The target was an acyl-CoA thioesterase from Micrococcaceae.

Target sequence: MPERFEMLIPLRWSDQDVNGHINNARIVTLMEEARVRWLNIKAAADGLDSFRCPKVVASLNVEYKKPVSYEDELKLVLDISRVGNGSFTVRHTGIQEGATVFTGTTVVVPLDPESNRPRKLTAAETAYLARYAETAPVAS

Starting minibinder sequence: QDLEIDLNISAENLQEAIAEATDKAAEVFMEIPDDDVEGQVLGPAVVVRINGEIYLDYYYEYKKGGKDRVETVRVRLKQ

Predicted complex (target, then binder):
């Protein structure tokens, strides 16, 4: 079973729209917070400091399944759907009351902190991300 | 200077194709020689539609030897 990063995300009353639900644009900000908590903080605590580097989100996709309620706890579950040579894709799943309320993916490009240039993932980074990756289907 | 890459897509593999395109663009940009390079900026992917074709354009801007440089990778998403 691949590992997953999970956290409860605090919701802000002021992020509600006129429909009484968390604004869809704010969901992107919550996804980012979870990535920071995982990659910049937990990974460092796990002994992998190199993800405290600058990173670029080259692409983001979000599918809104159900309105996000302020009154209910929001859980974010993160895992890895792809590990490339110089990028990786983080999958986000938002859960309220046991139901998926949104899913999203981000394609992340880590940068070398000295040059601010895209860089290869290190072997340690690739191994760390692989712990959170489902085995990709083989098209054999 | 500019590089074009073709990727085949379908509705079922669009997110994977975008992830592959991004990784290929990053690989090109990480191979730029780094002597006397400064002021590097990697922009986000730009989606462009031309004559029914969809492209992802990636830009990497930097200064080398006192001159401004821009490297571009264009990935065509083909069905």
């Amino acid at each position: 079973m691949p590992e997953r990063f999970e956290m409860l995300i605090p919701l802000r009353w002021s992020d509600q729209d006129v429909n009484g639900h968390i604004n869809n644009a704010r969901i992107v900000t919550l996804m980012e917070e979870a990535r920071v908590r995982w990659l910049n903080i937990k990974a460092a605590a796990d002994g992998l400091d190199s993800f405290r580097c600058p990173k670029v989100v080259a692409s983001l996709n979000v599918e809104y399944k159900k309105p996000v309620s302020y009154e209910d706890e929001l859980k974010l579950v993160l895992d890895i759907s792809r590990v490339g040579n110089g990028s990786f894709t983080v999958r986000h799943t938002g859960i309220q009351e046991g139901a998926t309320v949104f899913t999203g993916t981000t394609v992340v490009v880590p940068l070398d902190p000295e040059s601010n240039r895209p860089r290869k993932l290190t072997a340690a980074e690739t191994a760390y991300l692989a712990r959170y990756a489902e085995t990709a289907p083989v098209a054999s | 200077q500019d590089l074009e890459i073709d990727l085949n897509i379908s509705a079922e593999n669009l997110q994977e194709a975008i992830a592959e395109a991004t990784d290929k663009a990053a690989e090109v940009f990480m191979e730029i020689p780094d002597d006397d390079v400064e002021g590097q900026v990697l922009g986000p992917a730009v989606v462009v539609r031309i004559n029914g074709e969809i492209y992802l354009d990636y830009y990497y801007e930097y200064k080398k030897g006192g001159k401004d440089r821009v490297e571009t990778v264009r990935v065509r998403l083909k069905q």

Every structure and effect reported here was computed from a model of the complex, and none was measured.

Modeling suggested that, upon the mutation D23S, the binder lost affinity for the target. In the binder's first helix, D23 had hydrogen-bonded to the backbone of the target's N85, G86 and S87 and to the S87 side chain. The candidate could not be placed reliably, probably because serine lacks the carboxylate that suits such a loop. The starting design remained the incumbent.

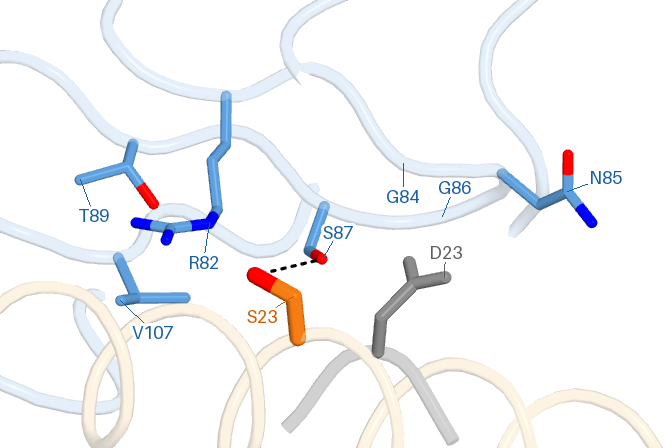
D23S is shown near the target's G84 to S87, with the old side chain in gray, the new one in orange and target residues in blue. Throughout, dashed lines are the polar contacts of just the one model drawn; only those that persist from model to model count as bonds in the text.

Should the binder carry A26H, the prediction ran, its affinity would fall. A26, about a turn further along the helix, had only grazed the target's G86, V109 and P118. No dependable binding arrangement emerged with histidine, whose ring may have been too bulky for the space.

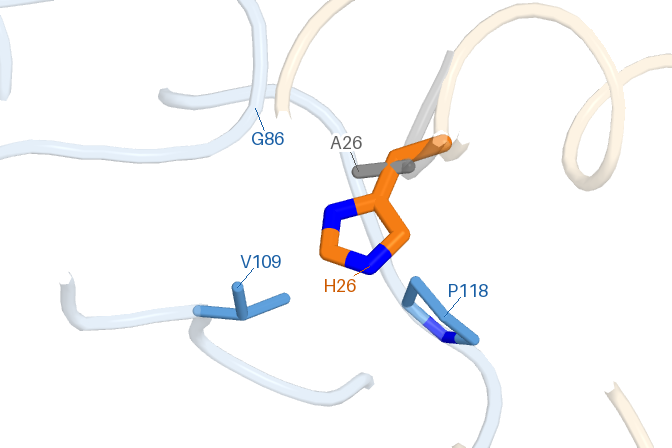
A26H is shown with the target's G86, V109 and P118.

With A45P, predicted binding went up. Alanine and proline alike made only glancing contact with the target's A58 from this binder loop. Elsewhere, the binder's A26 now packed against the target's P118, and its V41 against V56. Proline restricts the backbone, so it may have helped indirectly by settling the loop. This candidate became the incumbent.

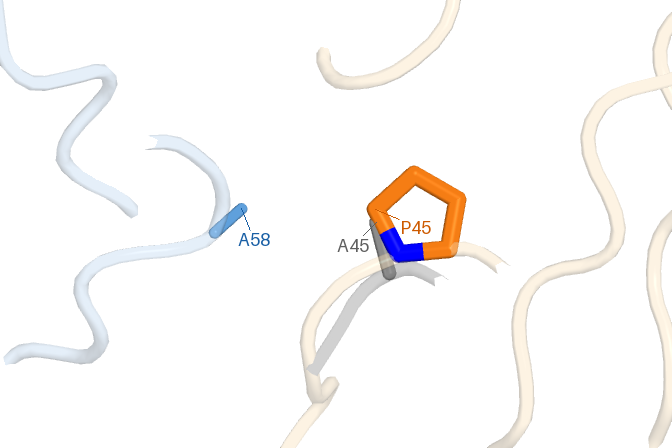
A45P is shown beside the target's A58.

The variant combining A19Y and D23T was expected to lose a great deal of affinity. A19, in the first helix, had lightly touched the target's R82, S87, T89 and V107, while D23 had held the target's N85 loop. The candidate found no trustworthy pose. Crowding by tyrosine and loss of the carboxylate were both plausible causes, but they could not be separated.

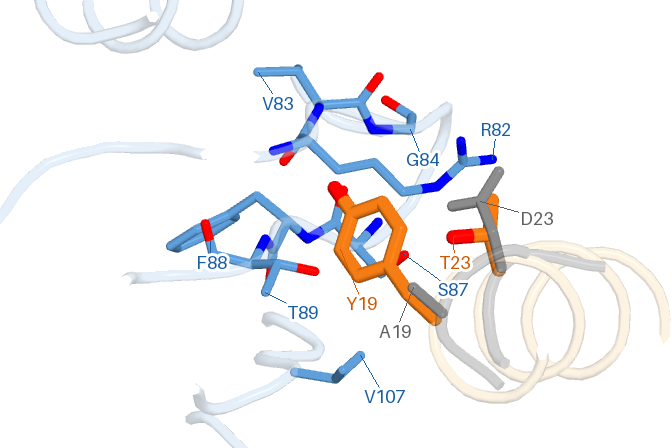
A19Y and D23T are laid onto the earlier design's pose, near the target's R82, G84, S87, T89 and V107.

Modeling indicated that A19I alone also cost the binder much of its affinity. Where alanine had brushed the target's surface, isoleucine left the complex without a credible arrangement. As with tyrosine, a likely explanation was that the helix lay too close to the target to admit a large side chain.

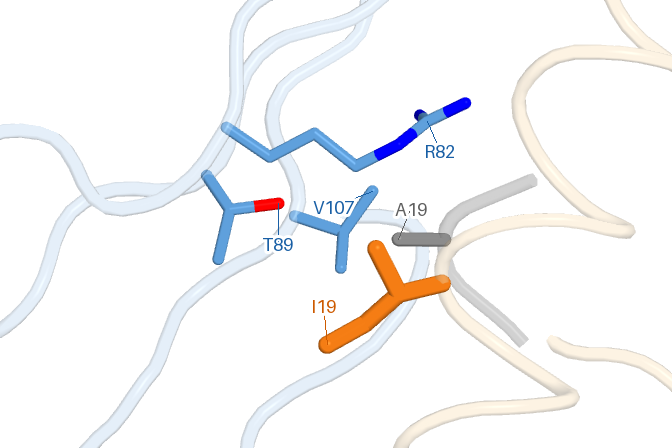
A19I is shown with the target's R82, T89 and V107.

If the binder carried D23Q, its computed affinity fell steeply. Aspartate's hydrogen bonds to the target's N85, G86 and S87 gave way to an uncertain pose. Glutamine can form hydrogen bonds, but it is longer and uncharged. Together with the serine and threonine results, this suggested that the loop required a short, negatively charged partner.

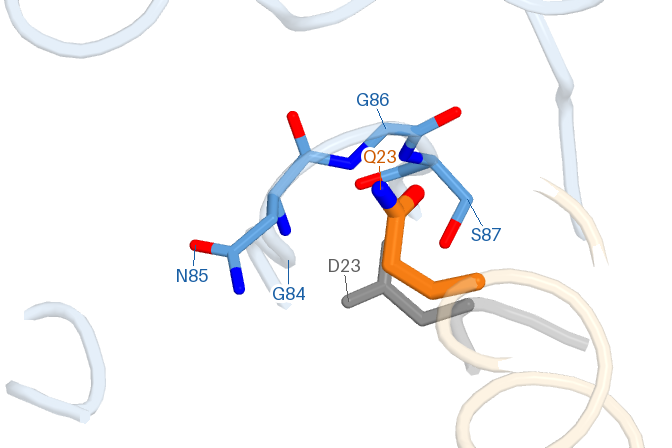
D23Q is laid onto the earlier design's pose, beside the target's G84, N85, G86 and S87.

What happened to predicted binding with A26L was that it went down. Alanine had rested on the target's P118, and leucine reached G86 and V109 as well. The binder's Q40 also gained contacts with the target's S115 and R117. However, the binder's D23, E27 and F29 lost their packing against S87, N85 and P118, respectively. The extra bulk apparently came at the expense of its neighbors on the helix.

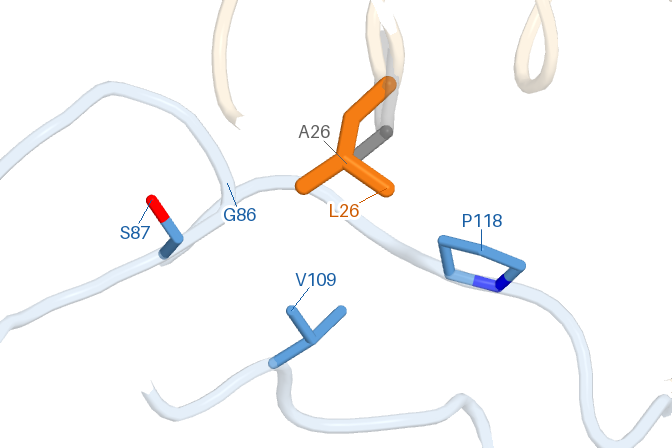
A26L is shown with the target's G86, S87, V109 and P118.

The V41L variant was predicted to lose affinity. From the binder's second strand, valine had packed against the target's V56, and leucine added V109. Meanwhile, packing disappeared between the binder's D23 and the target's S87, and between A26 and P118. Again, a larger side chain seemed to disturb the seating of the helix.

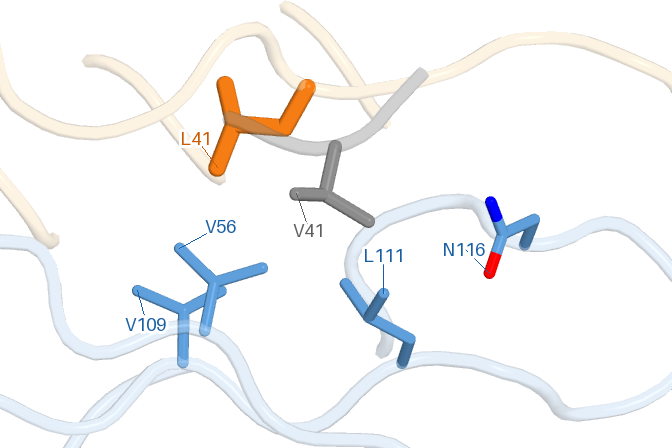
V41L is shown with the target's V56, V109, L111 and N116.

Upon Q40G, the modeled binder gained affinity. In the incumbent, this second-strand glutamine had made no persistent target contact. Glycine formed a backbone-to-backbone hydrogen bond with the target's S115 and another through its own backbone to N116. The binder's V37 and Y60 also engaged S115, and its P45 settled against A58, although M30 and V41 lost some packing. Removing the side chain probably let the strand approach the target's loop. The candidate became the incumbent, carrying A45P and Q40G.

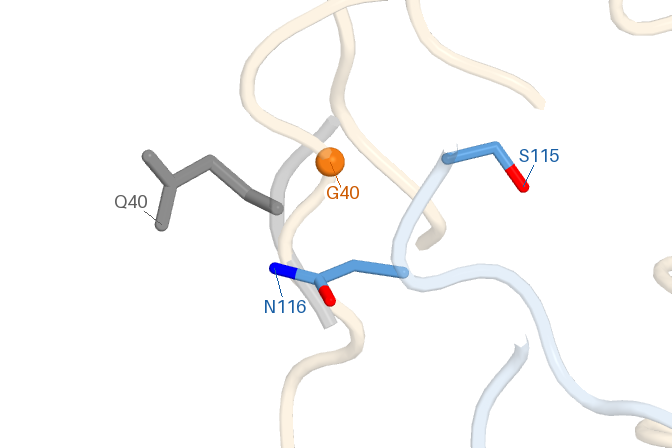
Q40G is shown beside the target's S115 and N116.

Should that glycine give way to proline, as in G40P, affinity was expected to fall. Proline kept the hydrogen bond to the target's N116 and packed against it, but lost the backbone bond to S115, consistent with its lack of an amide hydrogen. The salt bridge from the binder's D34 to the target's R117 also vanished.

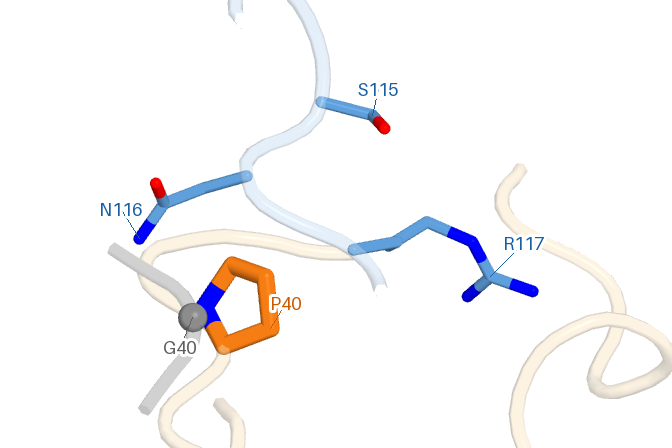
G40P is shown with the target's S115, N116 and R117.

With A26E and E27Q together, predicted binding dropped sharply. On the helix, A26 had packed against the target's P118, and E27 had hydrogen-bonded to N85. The candidate could not be positioned with any certainty. A larger, charged residue in the tight space at 26 was a plausible cause, but the contribution of E27Q was unresolved.

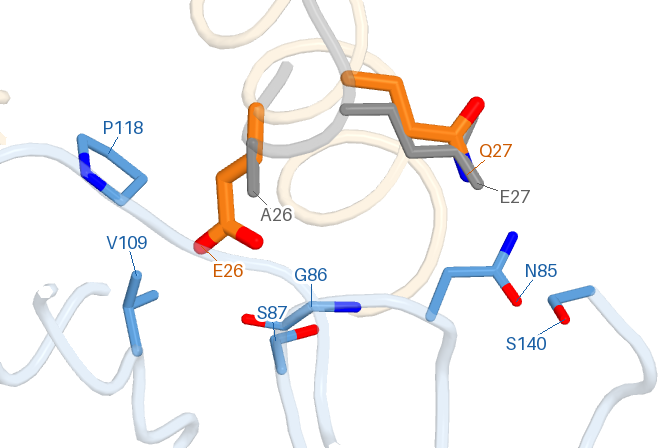
A26E and E27Q are shown with the target's N85, G86, S87, V109 and P118.

The G40N variant was computed to bind less tightly. Asparagine only skimmed the target's L111 and N116, without glycine's backbone hydrogen bonds, and the binder's Y60 lost its bond to S115. Glutamine, proline and asparagine had now each fared worse than glycine, suggesting that a side chain here hindered close approach.

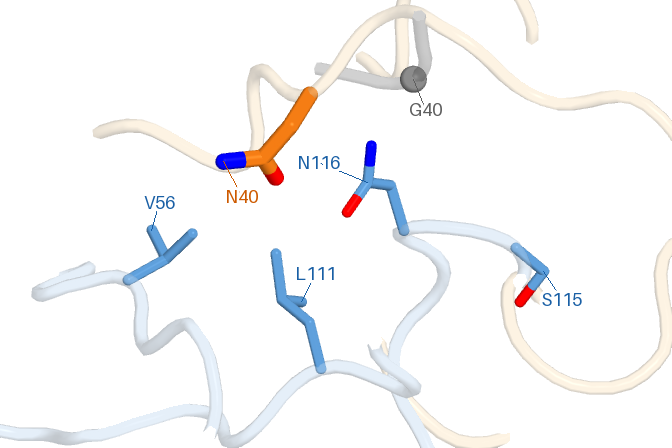
G40N is shown with the target's V56, L111, S115 and N116.

Modeling suggested that Y60Q weakened binding. From the binder's fourth strand, tyrosine had hydrogen-bonded to the target's S115 backbone and lain against N116 and R117. Glutamine made only faint contact with this loop, and the binder's D34 and V37 lost packing there too. It presumably lacked the reach and broad surface of the phenolic ring.

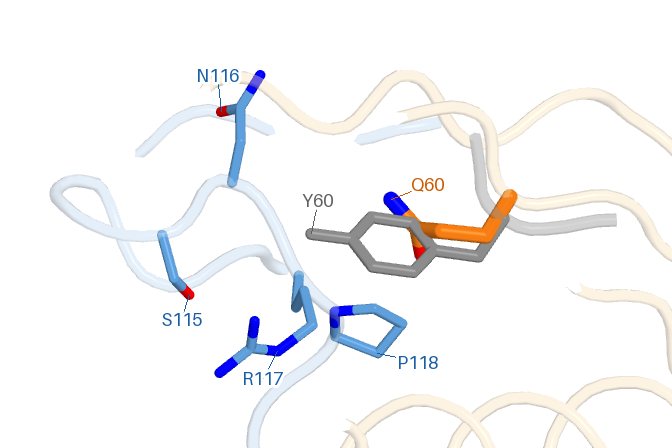
Y60Q is shown with the target's S115, N116, R117 and P118.

When the binder carried both V37I and L42F, its predicted affinity rose. At loop position 37, isoleucine touched the target's S115 just as valine had. In the second strand, L42 had packed against the target's V109 and P118, and phenylalanine extended this to V56 and L111, a nonpolar patch suited to an aromatic ring. The binder's D34 gained a hydrogen bond to S115, and its T22 and P44 met A58, while Q15 and A26 gave up some packing. The pair joined A45P and Q40G in the new incumbent, although this comparison could not divide the credit.

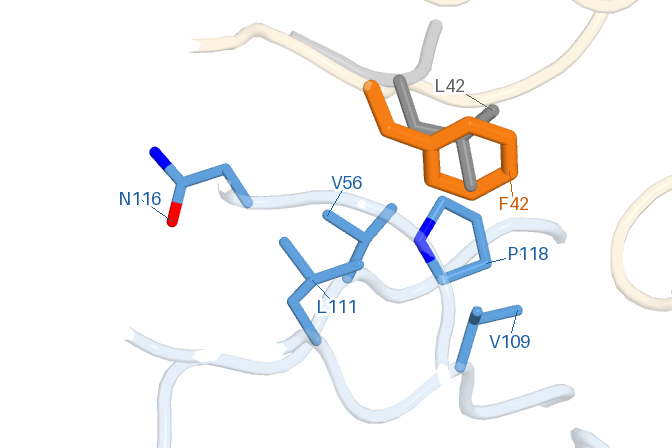
L42F is shown with the target's V56, V109, L111, N116 and P118.

With the reversion F42L, computed binding went down. Leucine still reached the target's V56, V109 and P118, but not L111, and the new contacts from the binder's D34 to S115 and P44 to A58 were lost. Because I37 remained, this candidate isolated a benefit of phenylalanine, which probably filled the patch more completely.

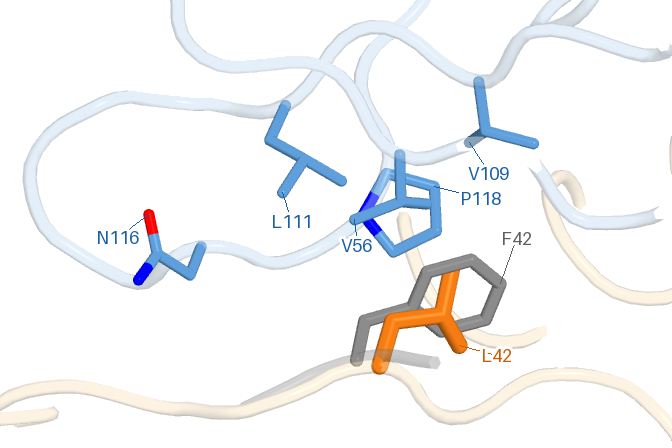
F42L is shown with the target's V56, V109, L111, N116 and P118.

The D34K variant was expected to keep roughly the incumbent's affinity. In its binder loop, aspartate had formed a salt bridge with the target's R117 and a hydrogen bond with S115, while sitting near the like-charged D112. Lysine instead paired with D112 and sat near the like-charged R117. One attraction and repulsion appeared to have been traded for another, and the incumbent kept D34.

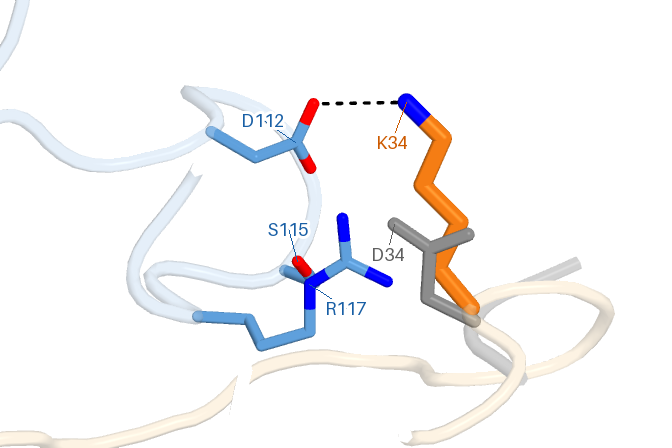
D34K is shown with the target's D112, S115 and R117.

Modeling suggested that, upon F42L and V48S together, the binder lost affinity. Leucine again failed to reach the target's L111, and the binder's D34 again lost its bond to S115. Position 48, in the third strand, made no lasting target contact as either valine or serine. The result resembled F42L alone, so no separate effect could be assigned to V48S.

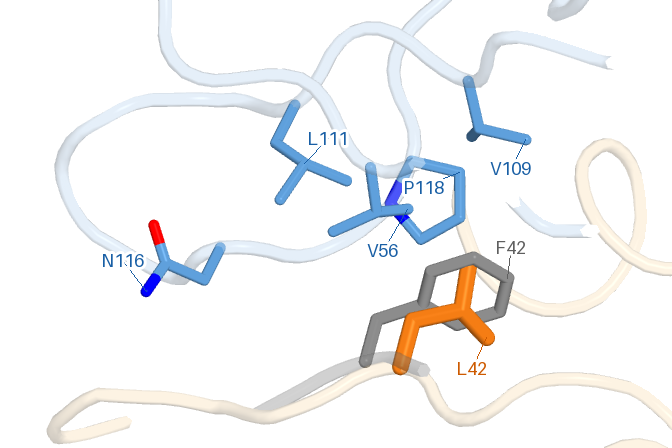
F42L, from the candidate also carrying V48S, is shown with the target's V56, V109, L111, N116 and P118.

The best design overall carried V37I, Q40G, L42F and A45P. It was predicted to bind far better than the starting design, and its interface was modeled with confidence.

Final minibinder sequence: QDLEIDLNISAENLQEAIAEATDKAAEVFMEIPDDDIEGGVFGPPVVVRINGEIYLDYYYEYKKGGKDRVETVRVRLKQ

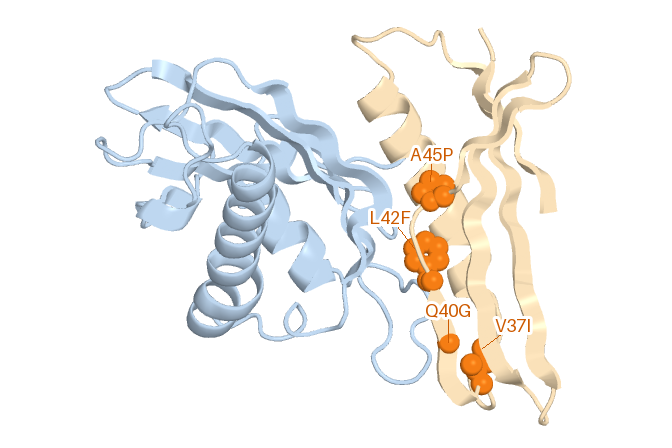
The whole final complex is shown with the target in pale blue, the binder in pale orange and the side chains that differ from the start as orange spheres.

For this target, the predictions favored a close-fitting helix with aspartate at binder position 23, bonded to the target's N85, G86 and S87, and small alanines at 19 and 26. Phenylalanine at 42 suited the patch formed by the target's V56, V109, L111 and P118, and proline at 45 was preferred beside A58. Against the target's S115 to R117 loop, they favored glycine at binder position 40 for backbone hydrogen bonding and tyrosine at 60 for both packing and a hydrogen bond. Position 34 tolerated either charge, and isoleucine at 37 was retained without a demonstrated benefit of its own. The changes to avoid were replacing D23, giving position 40 a side chain, shrinking F42 or Y60, and adding bulk at 19, 26 or 41, even where the larger residue made new contacts.